# An antibody Fv against a Spirochaetia methyltransferase

The target is methyltransferase type 12 from Spirochaetia, possibly a single domain of it: MRGLPYYEESDYHRYLLSPARRDLFPVDPILDAIEWRGNENVLDFGMGNGYFLSGLLRRTAPNGHVWGAESQELLIDYILRKKVKEDIERFTPFYVERTEHPLLPDWIPMMDIIFCSIVLSTFADPTLPIKSVGRAMKPAGKILIVDWERVEAPSGPALVQKMSLDRMKFCINEAGCRIMKEWKINPYLYGLVIEKDPELFEERHFQDAVEN

The starting Fv, with heavy (HC) and light (LC) chains each numbered sequentially, is: VH: DVQLQESGPSLVKPSQTLSLTCSVTGDSVSSGYWSWIRKFPGNRLEYMGYVLANGSTIYNPSLKSRISITRDTSKNQYYLDLNSVTTEDTATYYCANFLLNYWGQGTLVTVSA VL: DIVLTQSPATLSVTPGNSVSLSCRASQSVFFLLHWYQQKSHESPRLLIKAADELASGIPSRFSGSGSGTDFTLSINSVETEDFGMYFCQQQLSGPFTFGGGTKLEIK

Everything said here about structures and binding comes from computational prediction, not from measurement.

## The heavy-chain loops and the target helix

The first variant is HC S30W/S56N. HC S30, in CDR-H1, only grazes target N63, while HC S56, in CDR-H2, hydrogen bonds to target N41. The pair is expected to reduce affinity sharply, so the starting design stays. No reliable pose emerges, which leaves the cause open. The tryptophan may be too bulky, or the longer asparagine may misplace the bond to target N41.

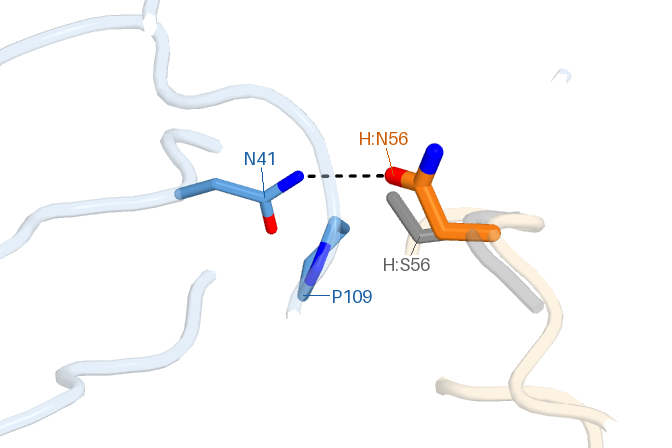
HC S56N near target N41 and P109, with the old side chain in gray, the new one in orange and target residues in blue. In every panel, a dashed line is a polar contact in that particular model; the text follows the consensus of the predictions, so the two can differ.

LC F31A removes a CDR-L1 ring that lies against L80 and R81 on a target helix. Predicted affinity falls, and the phenylalanine is retained. Alanine makes no lasting contact with the target. A methyl group is probably too short to cover the leucine and the aliphatic stem of the arginine, both good partners for an aromatic ring.

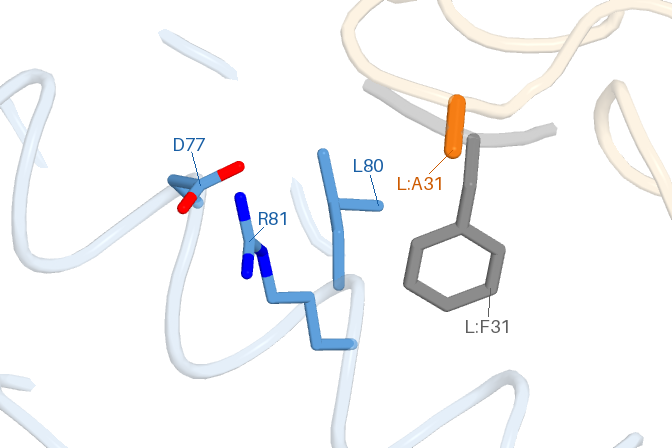
LC F31A with target D77, L80 and R81.

In HC F98K/LC F30L, the CDR-H3 phenylalanine just brushes target E89, whereas the CDR-L1 one rests along the helix on target E73, I76, D77 and L80. This variant is expected to enhance affinity and becomes the best design so far. HC K98 makes only glancing contact with target E89 and T92. LC L30 keeps all its predecessor's partners except L80, and LC S93 stops packing on target W107. The contacts do not explain the gain. A positive charge near target E89 might help, as might a smaller residue on the helix, but neither mutation is tested alone.

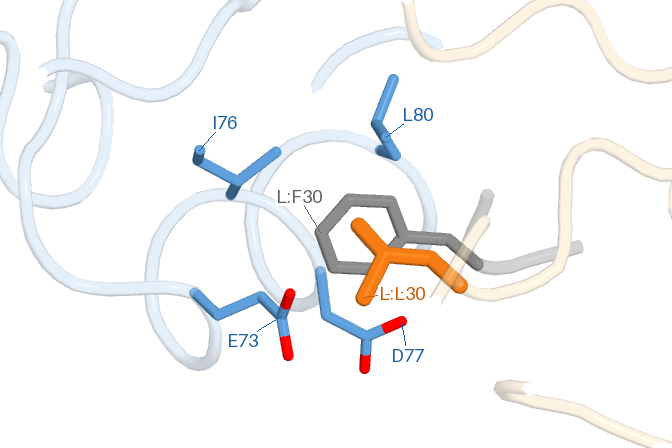
LC F30L beside target E73, I76, D77 and L80.

HC L52F/A53Y enlarges neighboring CDR-H2 residues: the leucine sits on the target's strand residues H65 and W67, and the alanine on target N63. A large loss of affinity is predicted, and neither mutation is kept. The complex has no dependable pose to inspect. Adjacent new rings may crowd a loop that lies close to the target, though this variant cannot say which is responsible.

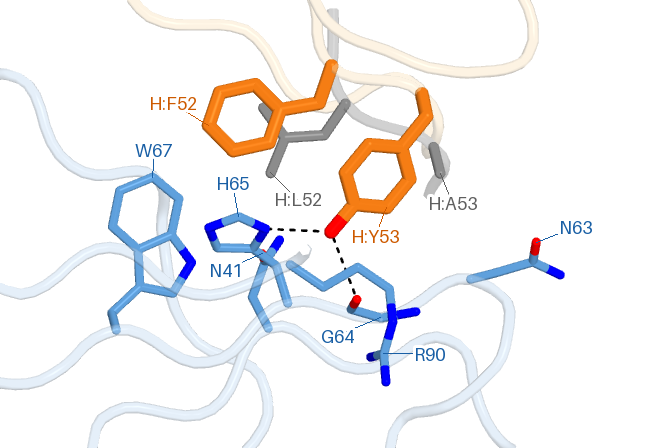
HC L52F/A53Y among target N41, N63, G64, H65, W67 and R90.

HC Y33N/LC S28F changes both chains. HC Y33 hydrogen bonds to target H65 and packs against H65, E89 and R90, while LC S28 hardly reaches target E73. Affinity is expected to stay about the same, so the best design so far stands. HC N33 gives up the ring's contacts but hydrogen bonds to the backbone of target E89, and LC F28 packs on target E73. Either new interaction could be offsetting the loss of the tyrosine.

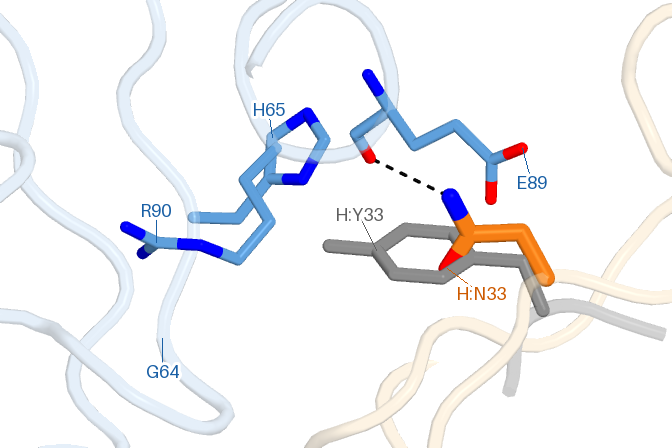
HC Y33N with target G64, H65, E89 and R90.

## CDR-H2 and the surrounding contacts

HC I58W replaces an isoleucine that packs on target W67 and P109. The predicted affinity is essentially unchanged, and the mutation is not adopted. The pose shifts, with HC W58 lying on target W107 and hydrogen bonding to the backbone of target D106. HC Y50 gains a bond to the target W107 backbone, and HC S56 meets target P109. Against that, HC N54 loses its packing on target N39 and its backbone bond to N63, LC L30 leaves target D77, and HC D27 comes close to the like-charged target E89. The large ring seems to trade one set of contacts for another.

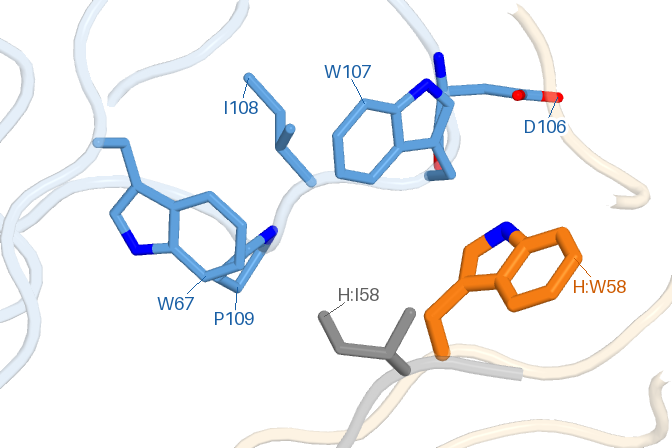
HC I58W with target W67, D106, W107, I108 and P109.

HC S56E/LC F31R puts charges in place of the serine that bonds to target N41 and the ring that covers target L80 and R81. Together they are expected to reduce affinity greatly, and both are discarded. HC E56 forms a salt bridge with target K138 but no longer bonds to N41. LC R31 still packs on target R81, now bringing positive charges together, and loses L80. LC L30 picks up target L80 and LC A50 reaches target V84, evidently without making up the difference. Repulsion and the lost hydrogen bond are both plausible causes.

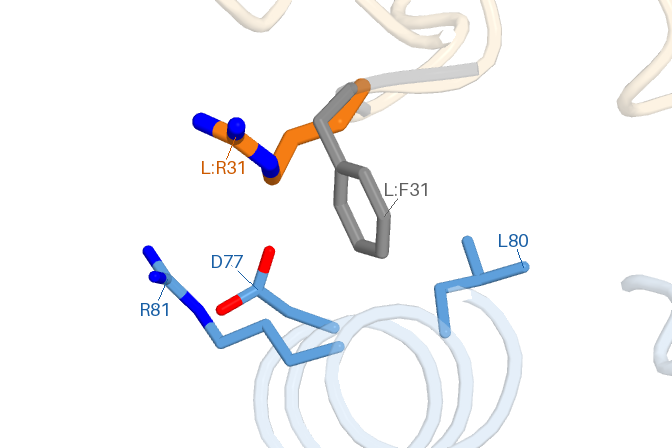
LC F31R next to target D77, L80 and R81.

HC N54P/S56N alters the polar tip of CDR-H2. HC N54 packs on target N39 and hydrogen bonds to its backbone, bonds to target N41, and pairs backbone to backbone with target N63. HC S56 also bonds to target N41. Modelled affinity drops steeply, leaving the best design so far in place, and no trustworthy pose is found. Proline lacks both a side-chain amide and a backbone NH, so it could hardly sustain this network. However, HC S56N also appeared in the first variant and may contribute.

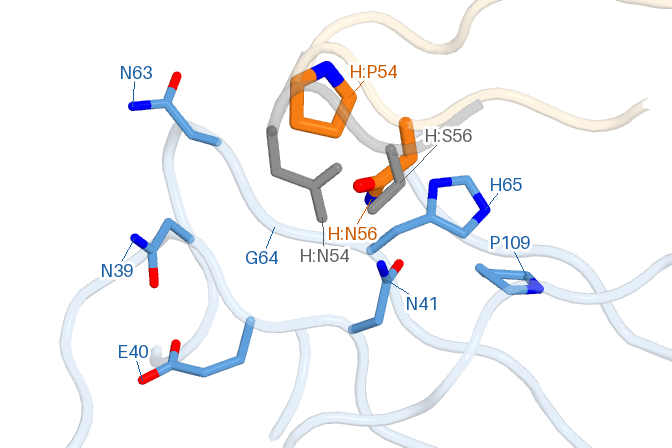
HC N54P/S56N facing target N39, E40, N41, N63, G64, H65 and P109.

HC I58V trims a single carbon from the isoleucine on target W67 and P109. This is expected to enhance affinity, and the valine is carried forward. HC V58 keeps target W67 and exchanges P109 for W107, while the framework residue HC P61 now packs on target D106. Since this is the only mutation, it earns the credit. A compact hydrophobic side chain may let the heavy chain settle against this target loop without the sacrifices that tryptophan brought.

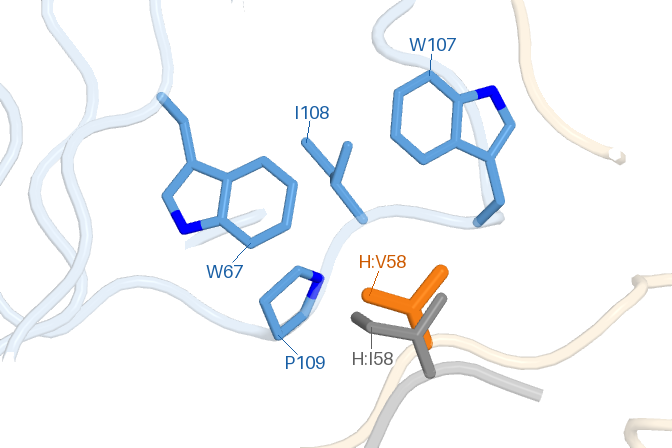
HC I58V with target W67, W107, I108 and P109.

HC L52Y/N54M replaces the leucine on target H65 and W67 together with the asparagine bonded to target N39, N41 and N63. Binding is predicted to be far weaker, so neither is retained. HC Y52 bonds to target N41 and packs on N41 and H65, but leaves W67. HC M54 only packs on target N39, and HC V58 adds target P109. Methionine cannot reproduce the amide's hydrogen bonds, which probably matters, although the tyrosine may carry a cost of its own.

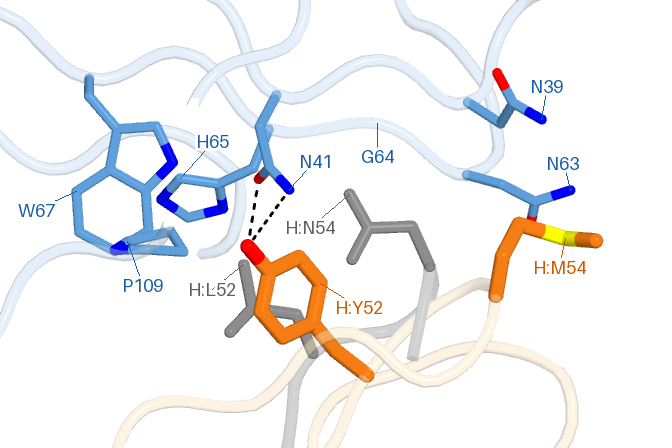
HC L52Y/N54M with target N39, N41, N63, G64, H65, W67 and P109.

## The heavy chain around target H65 and W67

HC Y33F removes just the hydroxyl from the tyrosine that bonds to target H65 and packs on H65, E89 and R90. The mutation is expected to reduce affinity, and the tyrosine stays. HC F33 still lies on target H65 and E89, but the hydrogen bond and the R90 contact are gone. This position appears to benefit from a polar group. That would fit the earlier asparagine, which found a different hydrogen bond, though it had LC S28F alongside.

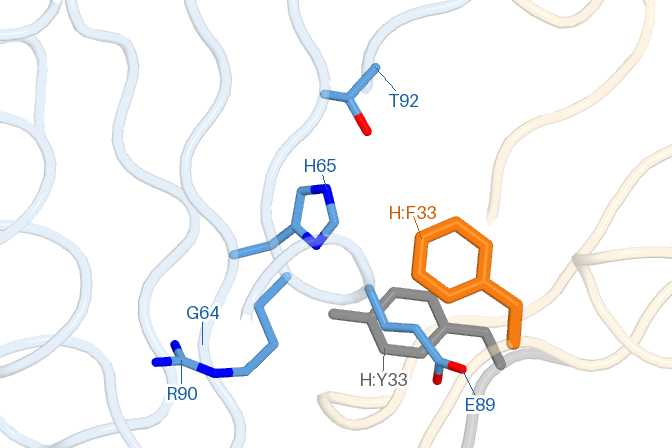
HC Y33F with target G64, H65, E89, R90 and T92.

HC Y50R/Y59W changes peripheral tyrosines, the first skimming target W67 and T92 and the second target W107. Lower affinity is predicted, and the pair is set aside. Neither new residue holds a contact with the target. HC K98 gains packing on target E89, but HC Y33 loses target E89 and R90. The harm may therefore be indirect, with the original tyrosines helping to position their neighbors.

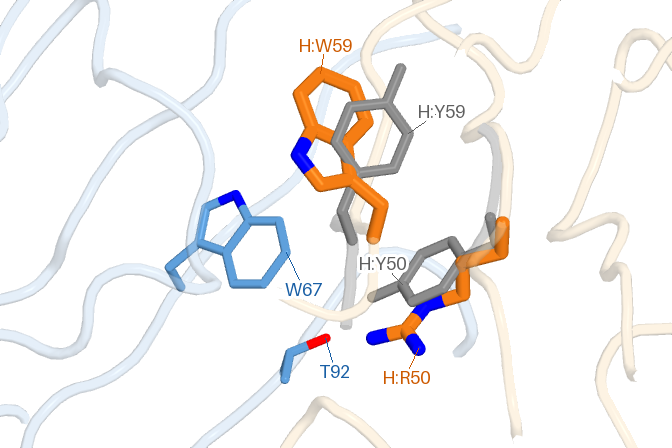
HC Y50R/Y59W with target W67 and T92.

HC N54S/K98Q shortens the asparagine that engages target N39, N41 and N63, and neutralizes a lysine that lightly touches target T92. Affinity is expected to fall by a wide margin, so the best design so far is unchanged. HC S54 retains only the backbone bond to target N63, and HC Q98 has no stable contact. HC Y33 loses target E89 and HC L52 loses target W67, while HC V58 gains target P109 and HC L99 gains target E89. Serine is probably too short to stand in for the amide, though the missing positive charge could also count.

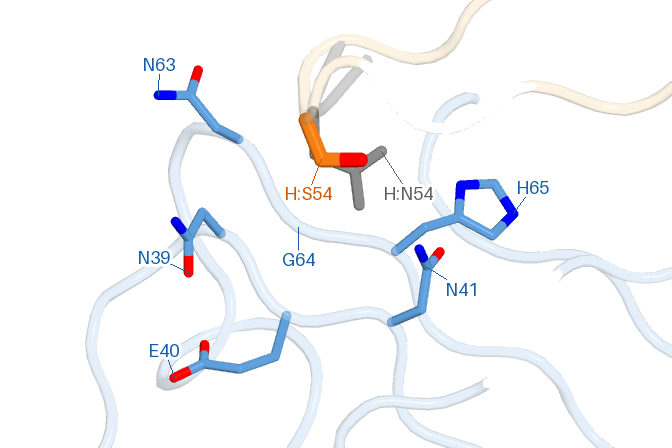
HC N54S with target N39, E40, N41, N63, G64 and H65.

## The CDR3 loops and their neighbors

HC L99R/LC S93T mutates CDR-H3 and CDR-L3 at residues that, in the best design so far, make no persistent target contact. The combination is expected to enhance affinity, and both mutations are kept. HC R99 packs on target E89, while LC T93 remains out of contact. A long, positive side chain should suit a glutamate, but no salt bridge is seen, and the threonine's share cannot be separated out.

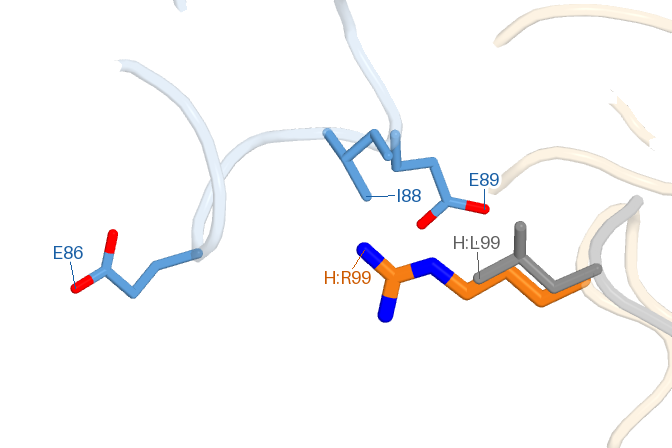
HC L99R near target E86, I88 and E89.

HC L52F/LC G94Y introduces rings at the leucine on target H65 and W67 and at the glycine whose backbone bonds to target W107. Predicted affinity hardly moves, and the pair is not adopted. HC F52 keeps the leucine's partners, and LC Y94 packs on target W107 in place of the hydrogen bond. HC P61 and HC K64 lose their contacts with target D106, and LC L30 loses target I76, so the new packing may merely balance the losses. Phenylalanine can apparently fit at HC 52, which casts suspicion on HC A53Y in the earlier pairing without proving the case.

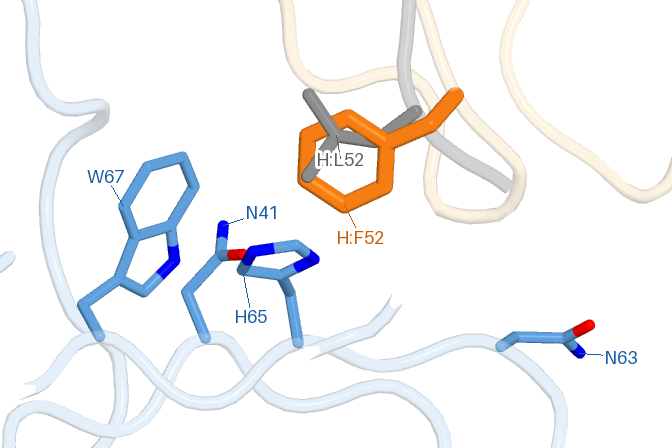
HC L52F with target N41, N63, H65 and W67.

## What the target wants from a binder

The best design overall carries HC I58V/F98K/L99R and LC F30L/S93T. It has a confidently modelled interface and is expected to bind far more strongly than the starting Fv.

Its sequence is: VH: DVQLQESGPSLVKPSQTLSLTCSVTGDSVSSGYWSWIRKFPGNRLEYMGYVLANGSTVYNPSLKSRISITRDTSKNQYYLDLNSVTTEDTATYYCANKRLNYWGQGTLVTVSA VL: DIVLTQSPATLSVTPGNSVSLSCRASQSVLFLLHWYQQKSHESPRLLIKAADELASGIPSRFSGSGSGTDFTLSINSVETEDFGMYFCQQQLTGPFTFGGGTKLEIK

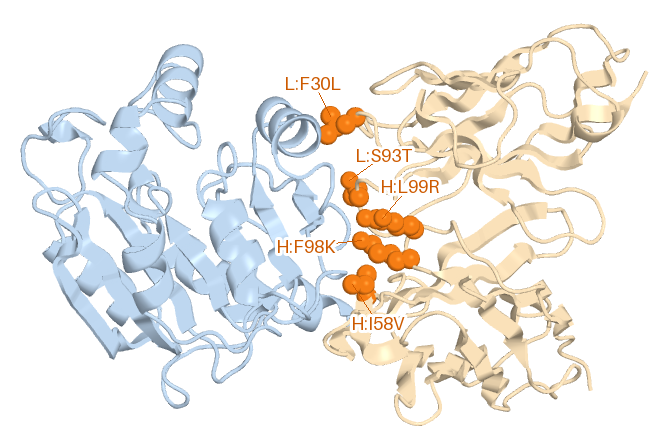
The whole final complex, with the target in pale blue, the binder in pale orange and side chains that differ from the start as orange spheres.

The predictions favor a compact, polar CDR-H2 tip, with HC N54 and S56 hydrogen bonding into the patch formed by target N39, N41 and N63, and a small HC A53 between them and HC L52. Every variant that altered HC 54 or 56 fares far worse, although each carried a second mutation. Target H65 and W67 suit a hydrophobic residue at HC 52 and, at HC 33, a tyrosine that supplies both a ring and a hydrogen bond to H65.

Around target W67, D106 and W107, the models prefer a small branched valine at HC 58, supported by HC P61, HC K64 and the backbone of LC G94. The target helix from E73 to R81 favors hydrophobic cover from LC L30, F31 and L32, with LC S28 bonding to E73. Positive residues at HC 98 and 99, near target E89, appear in the improved designs, though neither is isolated.

The predictions argue against removing the LC F31 ring or the HC Y33 hydroxyl and, less certainly, against placing a positive charge opposite target R81, crowding the CDR-H2 tip or replacing the tyrosines at HC 50 and 59. Larger rings at HC 58 or LC 94 make new contacts, but others are lost and no gain in affinity is predicted.